The target is a DUF1893 domain-containing protein from Entotheonella.

Target sequence: MNESTLTMLRDGVPIFTSYGNWLHPLFELEDYLAEHPVQPEHLVLQDKIIGKAAALLINRLEFRTVKVGILSRPGEVVLKSHGIDYTYGQIVTWQDTYRKLALNYDRLPEIRKGGHV

Starting binder: MSFSSEEESEAEDVLMKIFDKIVSFSKEDIRRVVEVFEGGSDDDEKLLEGFREVAEENGKGELYEFFRNPVVLEVFKKHFKRLMRFLRDLVN

Predicted complex (target, then binder):
Amino acid sequence: MNESTLTMLRDGVPIFTSYGNWLHPLFELEDYLAEHPVQPEHLVLQDKIIGKAAALLINRLEFRTVKVGILSRPGEVVLKSHGIDYTYGQIVTWQDTYRKLALNYDRLPEIRKGGHV
Amino acid sequence: MSFSSEEESEAEDVLMKIFDKIVSFSKEDIRRVVEVFEGGSDDDEKLLEGFREVAEENGKGELYEFFRNPVVLEVFKKHFKRLMRFLRDLVN
């Protein structure tokens, strides 16, 4: 079983968990918040990877406390500028994440590029 | 169209990096991207060519090469409405 990518905690207890990537867990969380009377500013959001787009959405969802696995410098700028309390395990530049993007792209199948259905 | 969960996960990582760059464009250019995407929602060729134009104007033409990958484009389409709402919220 894969580890979760995003967890929202109330008093250290997970009340929402997602296994999706990138913004997908935040979109699911947006739906959850619309259906449940919780106040994100009193909760802790734990997210595996936060880049600039994710940080902007996290702020729009009104979270005030975030624990990040891997945080990009542009994501950090967003969190800081909006006064969001955060910690991180690793911080990376966009350059580092771009090199990883190129490696992942090379692993996508060539036949899929030429085999539109 | 069917892709493995590993291919979809890799495509999501690619899409993440693309959108992290798009959100760094000017508000005017983000609006142009939204217009291109919404105007070409039924026409992949139109969508991709319009995106290429905006990306190249921003010195990020390489994003087009990643975005045109069919797995990446399909994952983008799965999340289309939410991605457009997200971008519109940034510029409104």

Every structure and every effect on binding here is computed rather than measured.

Our first mutant changes the binder by D13→K, M16→Q and H79→Y, and we would expect it to bind more tightly than the starting design. In the binder's first helix, D13 only grazes target N104, whereas lysine reaches both N104 and N21. Q16 keeps methionine's contact with target W22 but loses I49. In the fifth helix, Y79 turns a marginal contact with target H24 into a hydrogen bond and also lies against target F27. The longer side chains at 13 and 79 plausibly help, though we cannot divide the credit. This mutant becomes the incumbent, our best design so far.

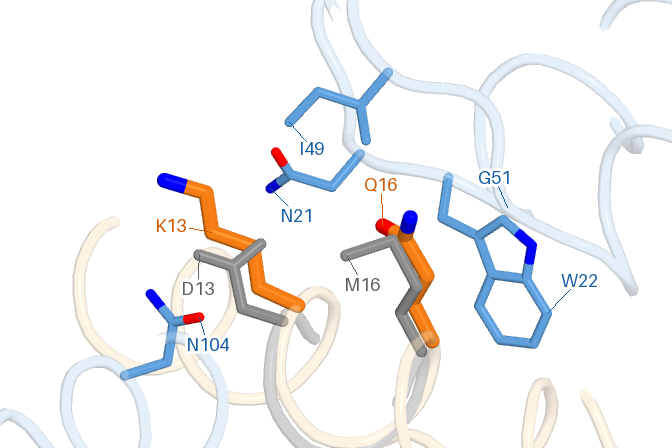
M16→Q and D13→K near target N21, W22, I49 and N104, with old side chains gray, new ones orange and target residues blue. Only one of the repeated predictions is pictured each time, with dashes for its possible hydrogen bonds; the discussion ignores those that don't recur across predictions.

If we make K17→R, F19→S and L90→E, binding is likely to be far poorer. In the incumbent, K17 rests on target T97, K100 and L101, F19 on W22, and L90 on L56. The mutant cannot be placed reliably, so we have no new contacts to read. Making two hydrophobic contacts polar is a plausible cause, and the incumbent stays.

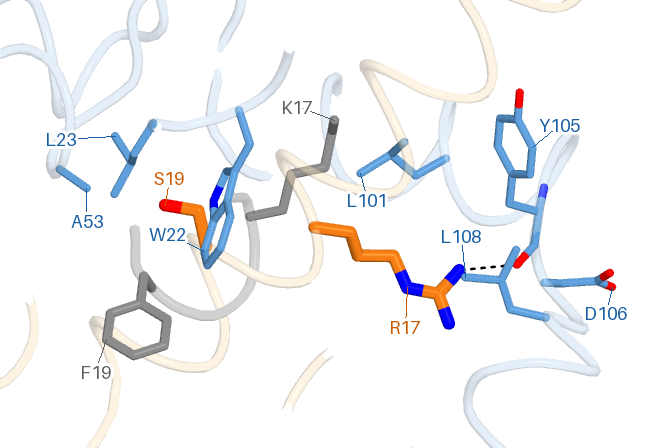
K17→R and F19→S with target W22, L23, A53 and L101.

Next come E7→D, S9→H and P70→I, and the predicted outcome is a decline. D7 still touches target P109, and I70 meets target I111 more fully than proline does. H9, however, only brushes target N21, to which serine makes a hydrogen bond. That loss may contribute, but the contacts offer no firm explanation. We keep none of these changes.

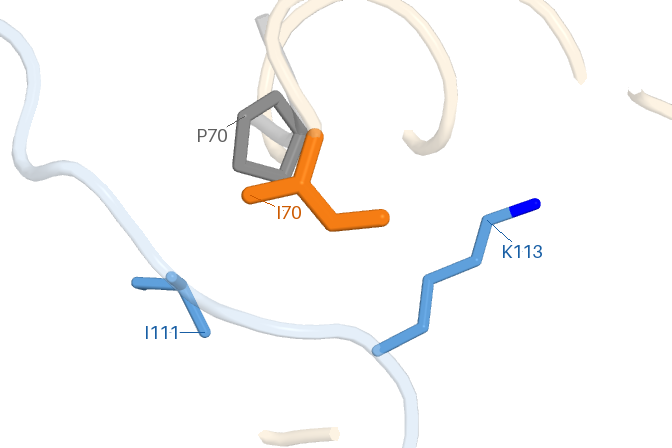
P70→I beside target I111 and K113.

The E12→Y, F66→M mutant shows better predicted binding. Binder position 12 gives up its hydrogen bond to target N21, but tyrosine touches both N21 and W22, and an aromatic ring is a natural neighbor for tryptophan. In the fourth helix, M66 keeps target Y105 and releases L101, which binder K13 now contacts. Binder S9 also loses its bond to target N21, so that bond seems dispensable. Both changes go forward.

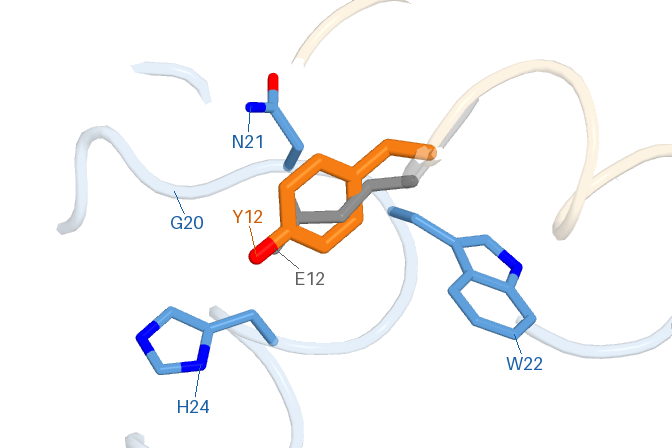
E12→Y among target G20, N21, W22 and H24.

We would expect the mutant with E10→I and E62→F to bind more tightly than the incumbent. E10 hydrogen-bonds to target N104, while isoleucine instead lies against R107 and L108. E62 has no steady partner, but phenylalanine meets target W94 and Y98, and binder K17 gains hydrogen bonding to W94. Each change covers nonpolar surface where an acid stood, which may explain the gain. This is the new incumbent.

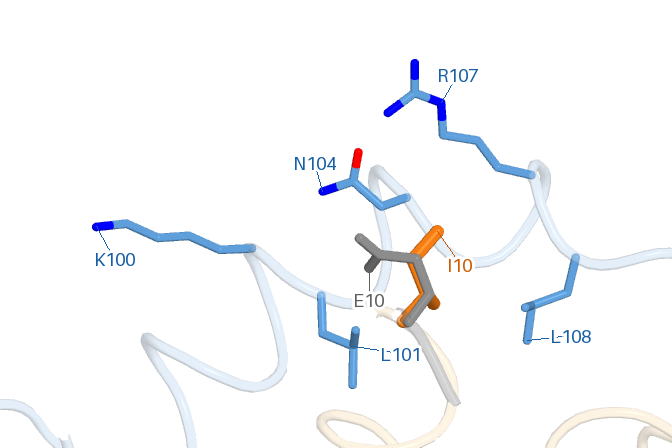
E10→I with target L101, N104, R107 and L108.

With Q16→M, F62→E and M66→R, binding is likely to be poorer. M16 touches target W22 just as glutamine does. Glutamate at 62 abandons target W94 and Y98, and R66 keeps Y105 but loses Y98. Binder K17 also stops hydrogen-bonding to W94. Uncovering this aromatic patch is the probable cost, and the incumbent stands.

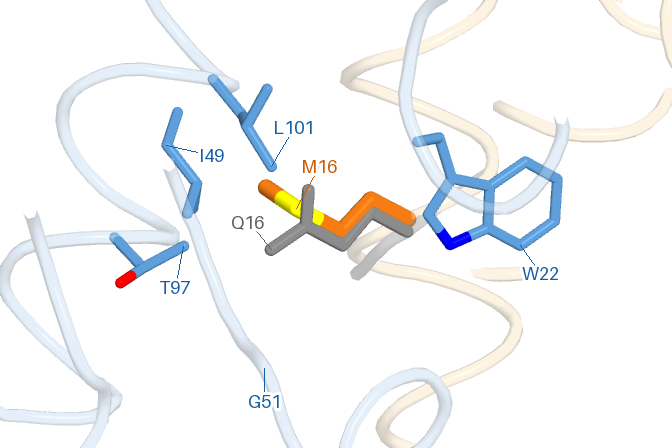
Q16→M with target W22, I49, G51, T97 and L101.

Now we make Y12→E and D89→E, and the predicted outcome is a steep decline. E12 recovers the hydrogen bond to target N21 but leaves W22. E89 forms a salt bridge with target R60, replacing a hydrogen bond from the binder's backbone. Elsewhere, K17 loses its hydrogen bonding to target W94. The new polar contacts apparently fail to repay these losses, though the size of the drop is hard to explain. We keep Y12 and D89.

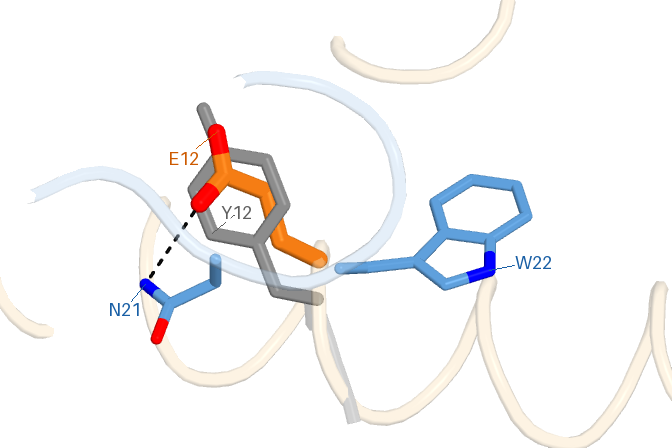
Y12→E beside target N21 and W22.

The D20→E, R82→V mutant shows far poorer predicted binding and has no dependable placement on the target. In the incumbent, D20 sits against target G51 and K52 and hydrogen-bonds to the backbone of K52 and A53, an arrangement a longer acid might overshoot. R82 forms salt bridges with target E30 and D31, lies against F27 and bonds to its backbone. Valine can offer none of those polar interactions. Either change could be responsible, and both are dropped.

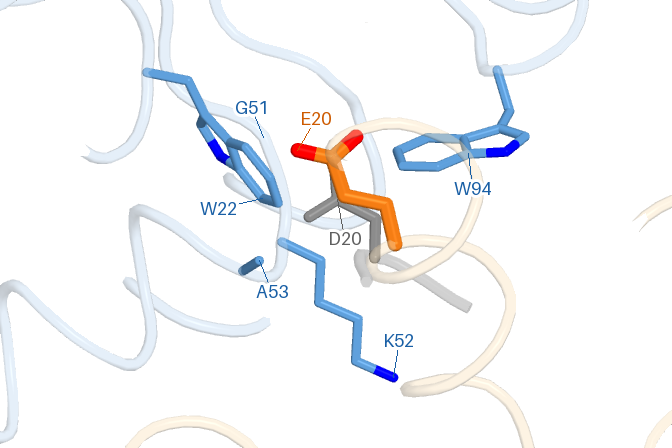
D20→E with target W22, G51, K52, A53 and W94.

We would expect L15→M with D20→Y to bind far more weakly than the incumbent. Again no trustworthy complex emerges. Methionine could conceivably replace leucine against target W22, but a bulky tyrosine is a poor substitute for a small carboxylate tucked against the target's backbone. That makes binder position 20 the likelier culprit, and the incumbent remains.

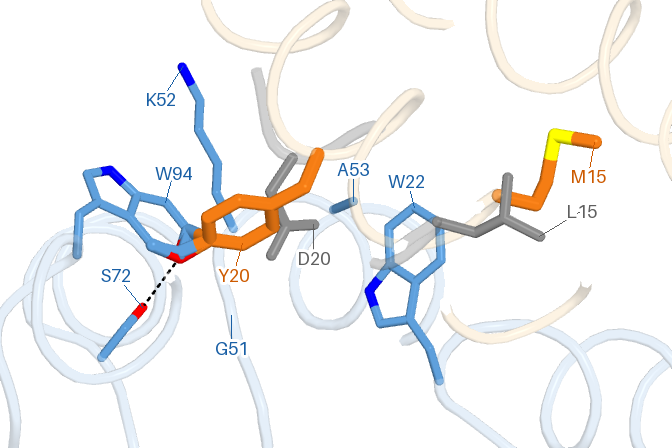
D20→Y and L15→M with target W22, G51, K52 and A53.

If we make Q16→R and K17→S, binding is likely to be comparable. R16 keeps target W22 and adds I49. S17 touches target L101, giving up lysine's hydrogen bonds to W94 and T97 and its contact with Y98. So either those interactions matter less than they appear to, or the gains offset them. With no clear advantage, we stay with the incumbent.

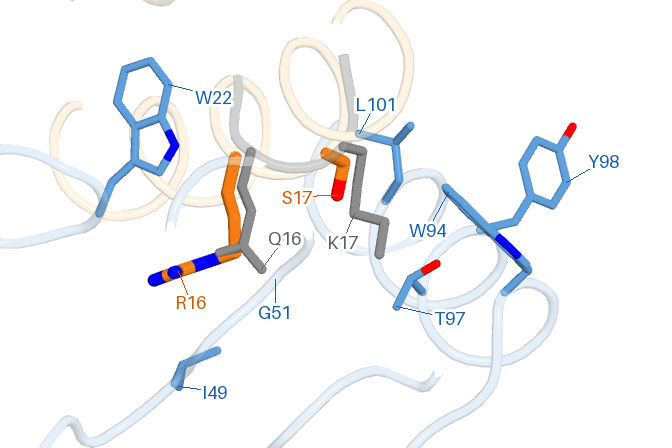
K17→S and Q16→R with target W22, I49, W94, T97, Y98 and L101.

Take A11→L and F19→I, for which the prediction is a decline. Leucine, like alanine, scarcely reaches target L108. I19 touches target L23 and A53 as well as W22, but the binder shifts, bringing its V75 and F76 onto W22 and taking its Q16 away. Added contacts need not mean a better fit, and phenylalanine may seat the helix better. Neither change is retained.

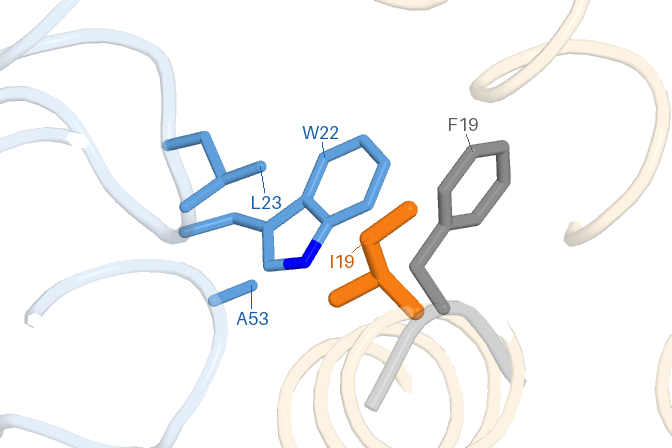
F19→I with target W22, L23 and A53.

The K17→R, R82→L mutant shows much poorer predicted binding, with no reliable docked arrangement. Leucine cannot reproduce the salt bridges from binder R82 to target E30 and D31. Arginine at 17 keeps the charge but may be too bulky beside target W94, T97 and Y98. Each of these changes echoes an earlier collapse, so we cannot single one out. The incumbent is unchanged.

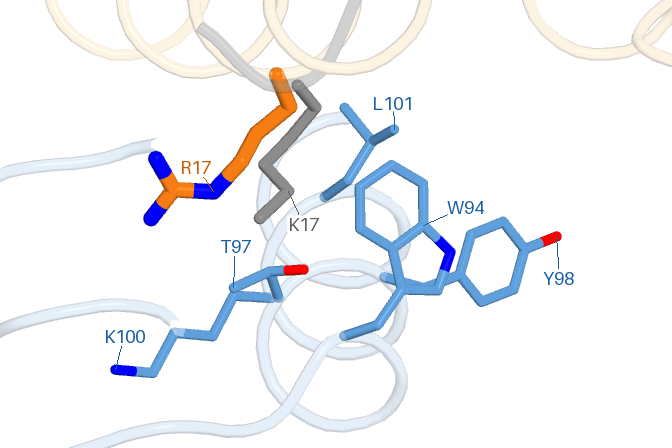
K17→R with target W94, T97, Y98, K100 and L101.

We would expect K13→D with K21→I to bind more weakly than the incumbent. D13 hydrogen-bonds to target N104 but loses lysine's contact with L101. I21 keeps target W94 and adds Y98, while binder K17 leaves W94 and touches K100. The short acid may cover L101 less well, or isoleucine may displace K17. Both lysines stay.

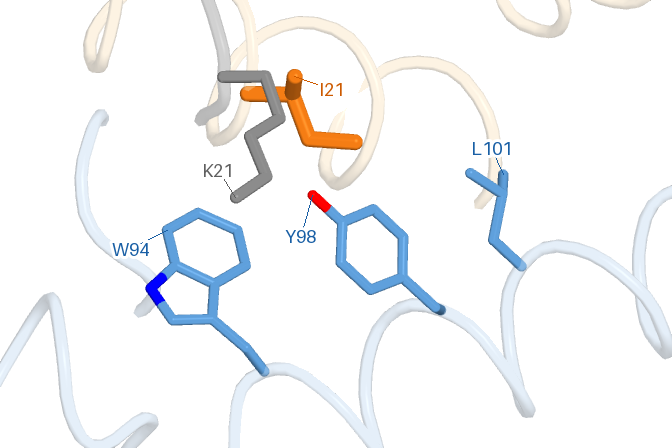
K21→I with target W94, Y98 and L101.

With D20→S and V72→T, binding is likely to be far poorer, and the model cannot settle on a complex. V72 makes only glancing contact with target L108, so suspicion falls on binder position 20. Serine is shorter and uncharged, and probably cannot match aspartate's hold on the backbone of target K52 and A53. Longer, bulkier and smaller replacements have now all fared badly, although always alongside another change. We keep the incumbent.

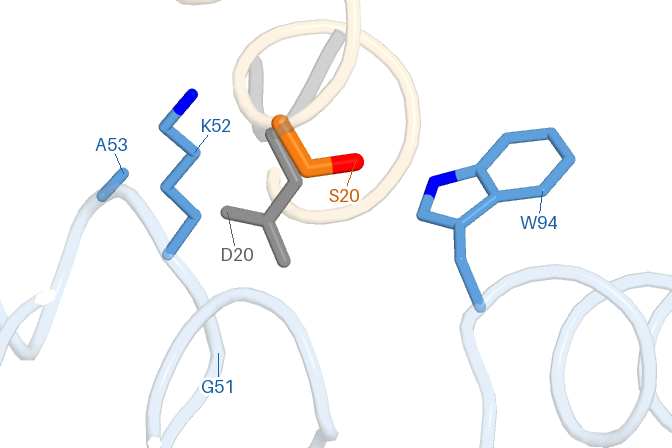
D20→S overlaid on the incumbent's pose, with target G51, K52, A53 and W94.

Here we introduce E7→Y, I10→F and L15→F, and the predicted outcome is a decline. Y7 trades target P109 for I111. F10 leaves target R107 and spreads across L101, N104, Y105 and L108, while F15 remains on W22. Meanwhile, binder Y12 loses target W22 and binder V71 loses L108. The larger rings may crowd out useful neighbors, and we carry none forward.

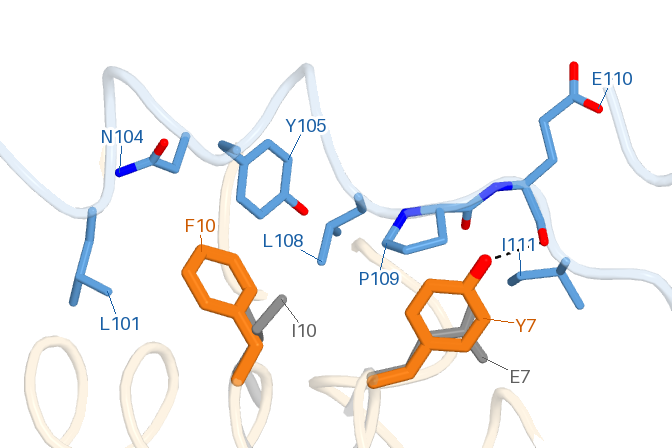
I10→F and E7→Y with target L101, N104, Y105, L108, P109 and I111.

The L15→K, V23→Y mutant shows far poorer predicted binding, in a different pose. K15 leaves target W22 for a salt bridge with E28. Position 23, where valine nestles against target K52, A53 and L56, now touches W22 and hydrogen-bonds to H24. A charge beside the tryptophan and a large ring in the valine's place may both be incompatible with the original seating. The incumbent holds.

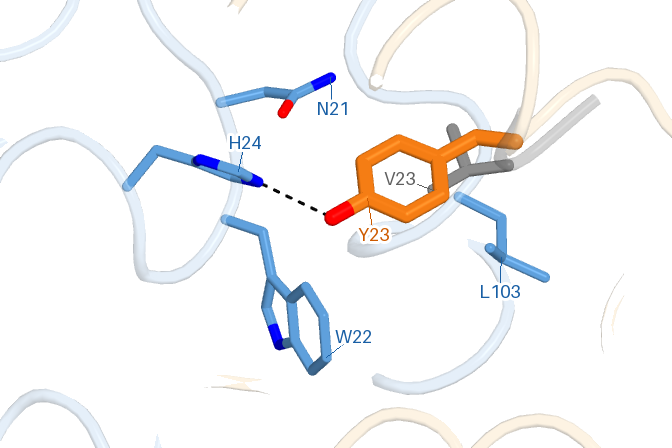
V23→Y with the incumbent overlaid on the mutant's pose, near target N21, W22, H24 and L103.

We would expect Q16→L with F62→S to bind more weakly than the incumbent. L16 preserves the contact with target W22, but S62 has no lasting partner where phenylalanine covers target W94 and Y98. Binder K17 also loses some hydrogen bonding. This resembles the mutant containing F62→E and points to the ring's value, though position 16 changes both times. We discard this pair.

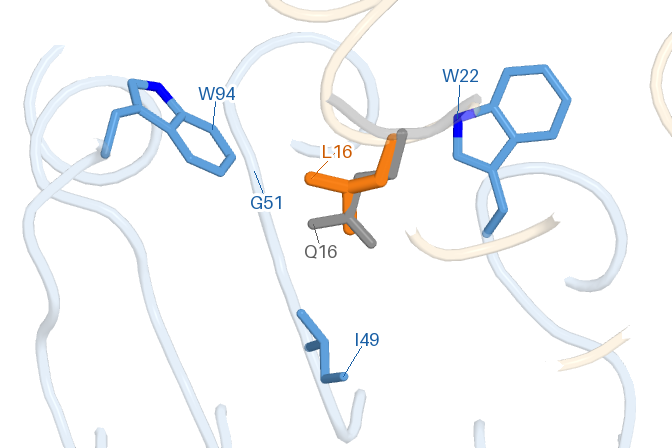
Q16→L with target W22, I49, G51 and W94.

The best design overall therefore carries E10→I, E12→Y, D13→K, M16→Q, E62→F, F66→M and H79→Y. Its modelled interface is confident, and it is predicted to bind far better than the starting design.

Final binder: MSFSSEEESIAYKVLQKIFDKIVSFSKEDIRRVVEVFEGGSDDDEKLLEGFREVAEENGKGFLYEMFRNPVVLEVFKKYFKRLMRFLRDLVN

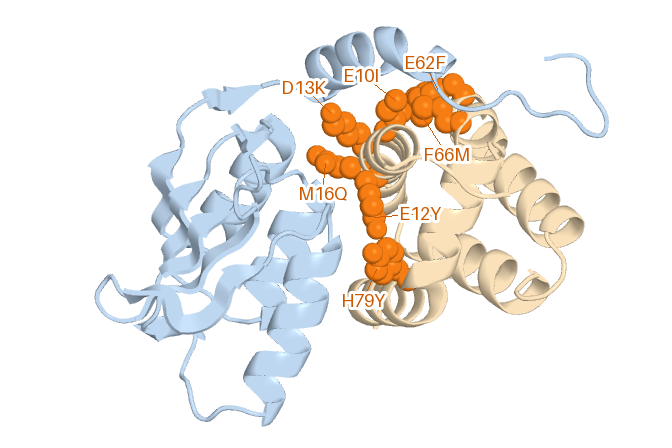
The whole final complex, with the target pale blue, the binder pale orange and side chains that differ from the start as orange spheres.

So what does this target want? Since changes always come in groups, any lesson about a single position is an inference. The predictions favor a first helix that surrounds target W22 with Y12, L15 and F19, sets a compact V23 against target A53 and L56, and offers D20 to the backbone of target K52 and A53. Binder position 16 looks more permissive.

They also favor nonpolar cover on the target's stretch from W94 to L108: an aromatic ring at binder 62 for W94 and Y98, methionine at 66 for Y98 and Y105, isoleucine at 10 for L108, and the long chain of K13 for L101. On the fifth helix, they favor a positive R82 facing target E30 and D31, Y79 by target H24, and D89 by target R60. Binder L83, F86 and L90 supply hydrophobic contact with target F27, L56 and L57.

The predictions argue against replacing binder D20 or R82, putting arginine at 17, adding bulk at 23, or making 15, 19, 62 or 90 polar. Nor do they reliably reward an extra hydrogen bond or salt bridge when it comes at the expense of covering the target's aromatic side chains.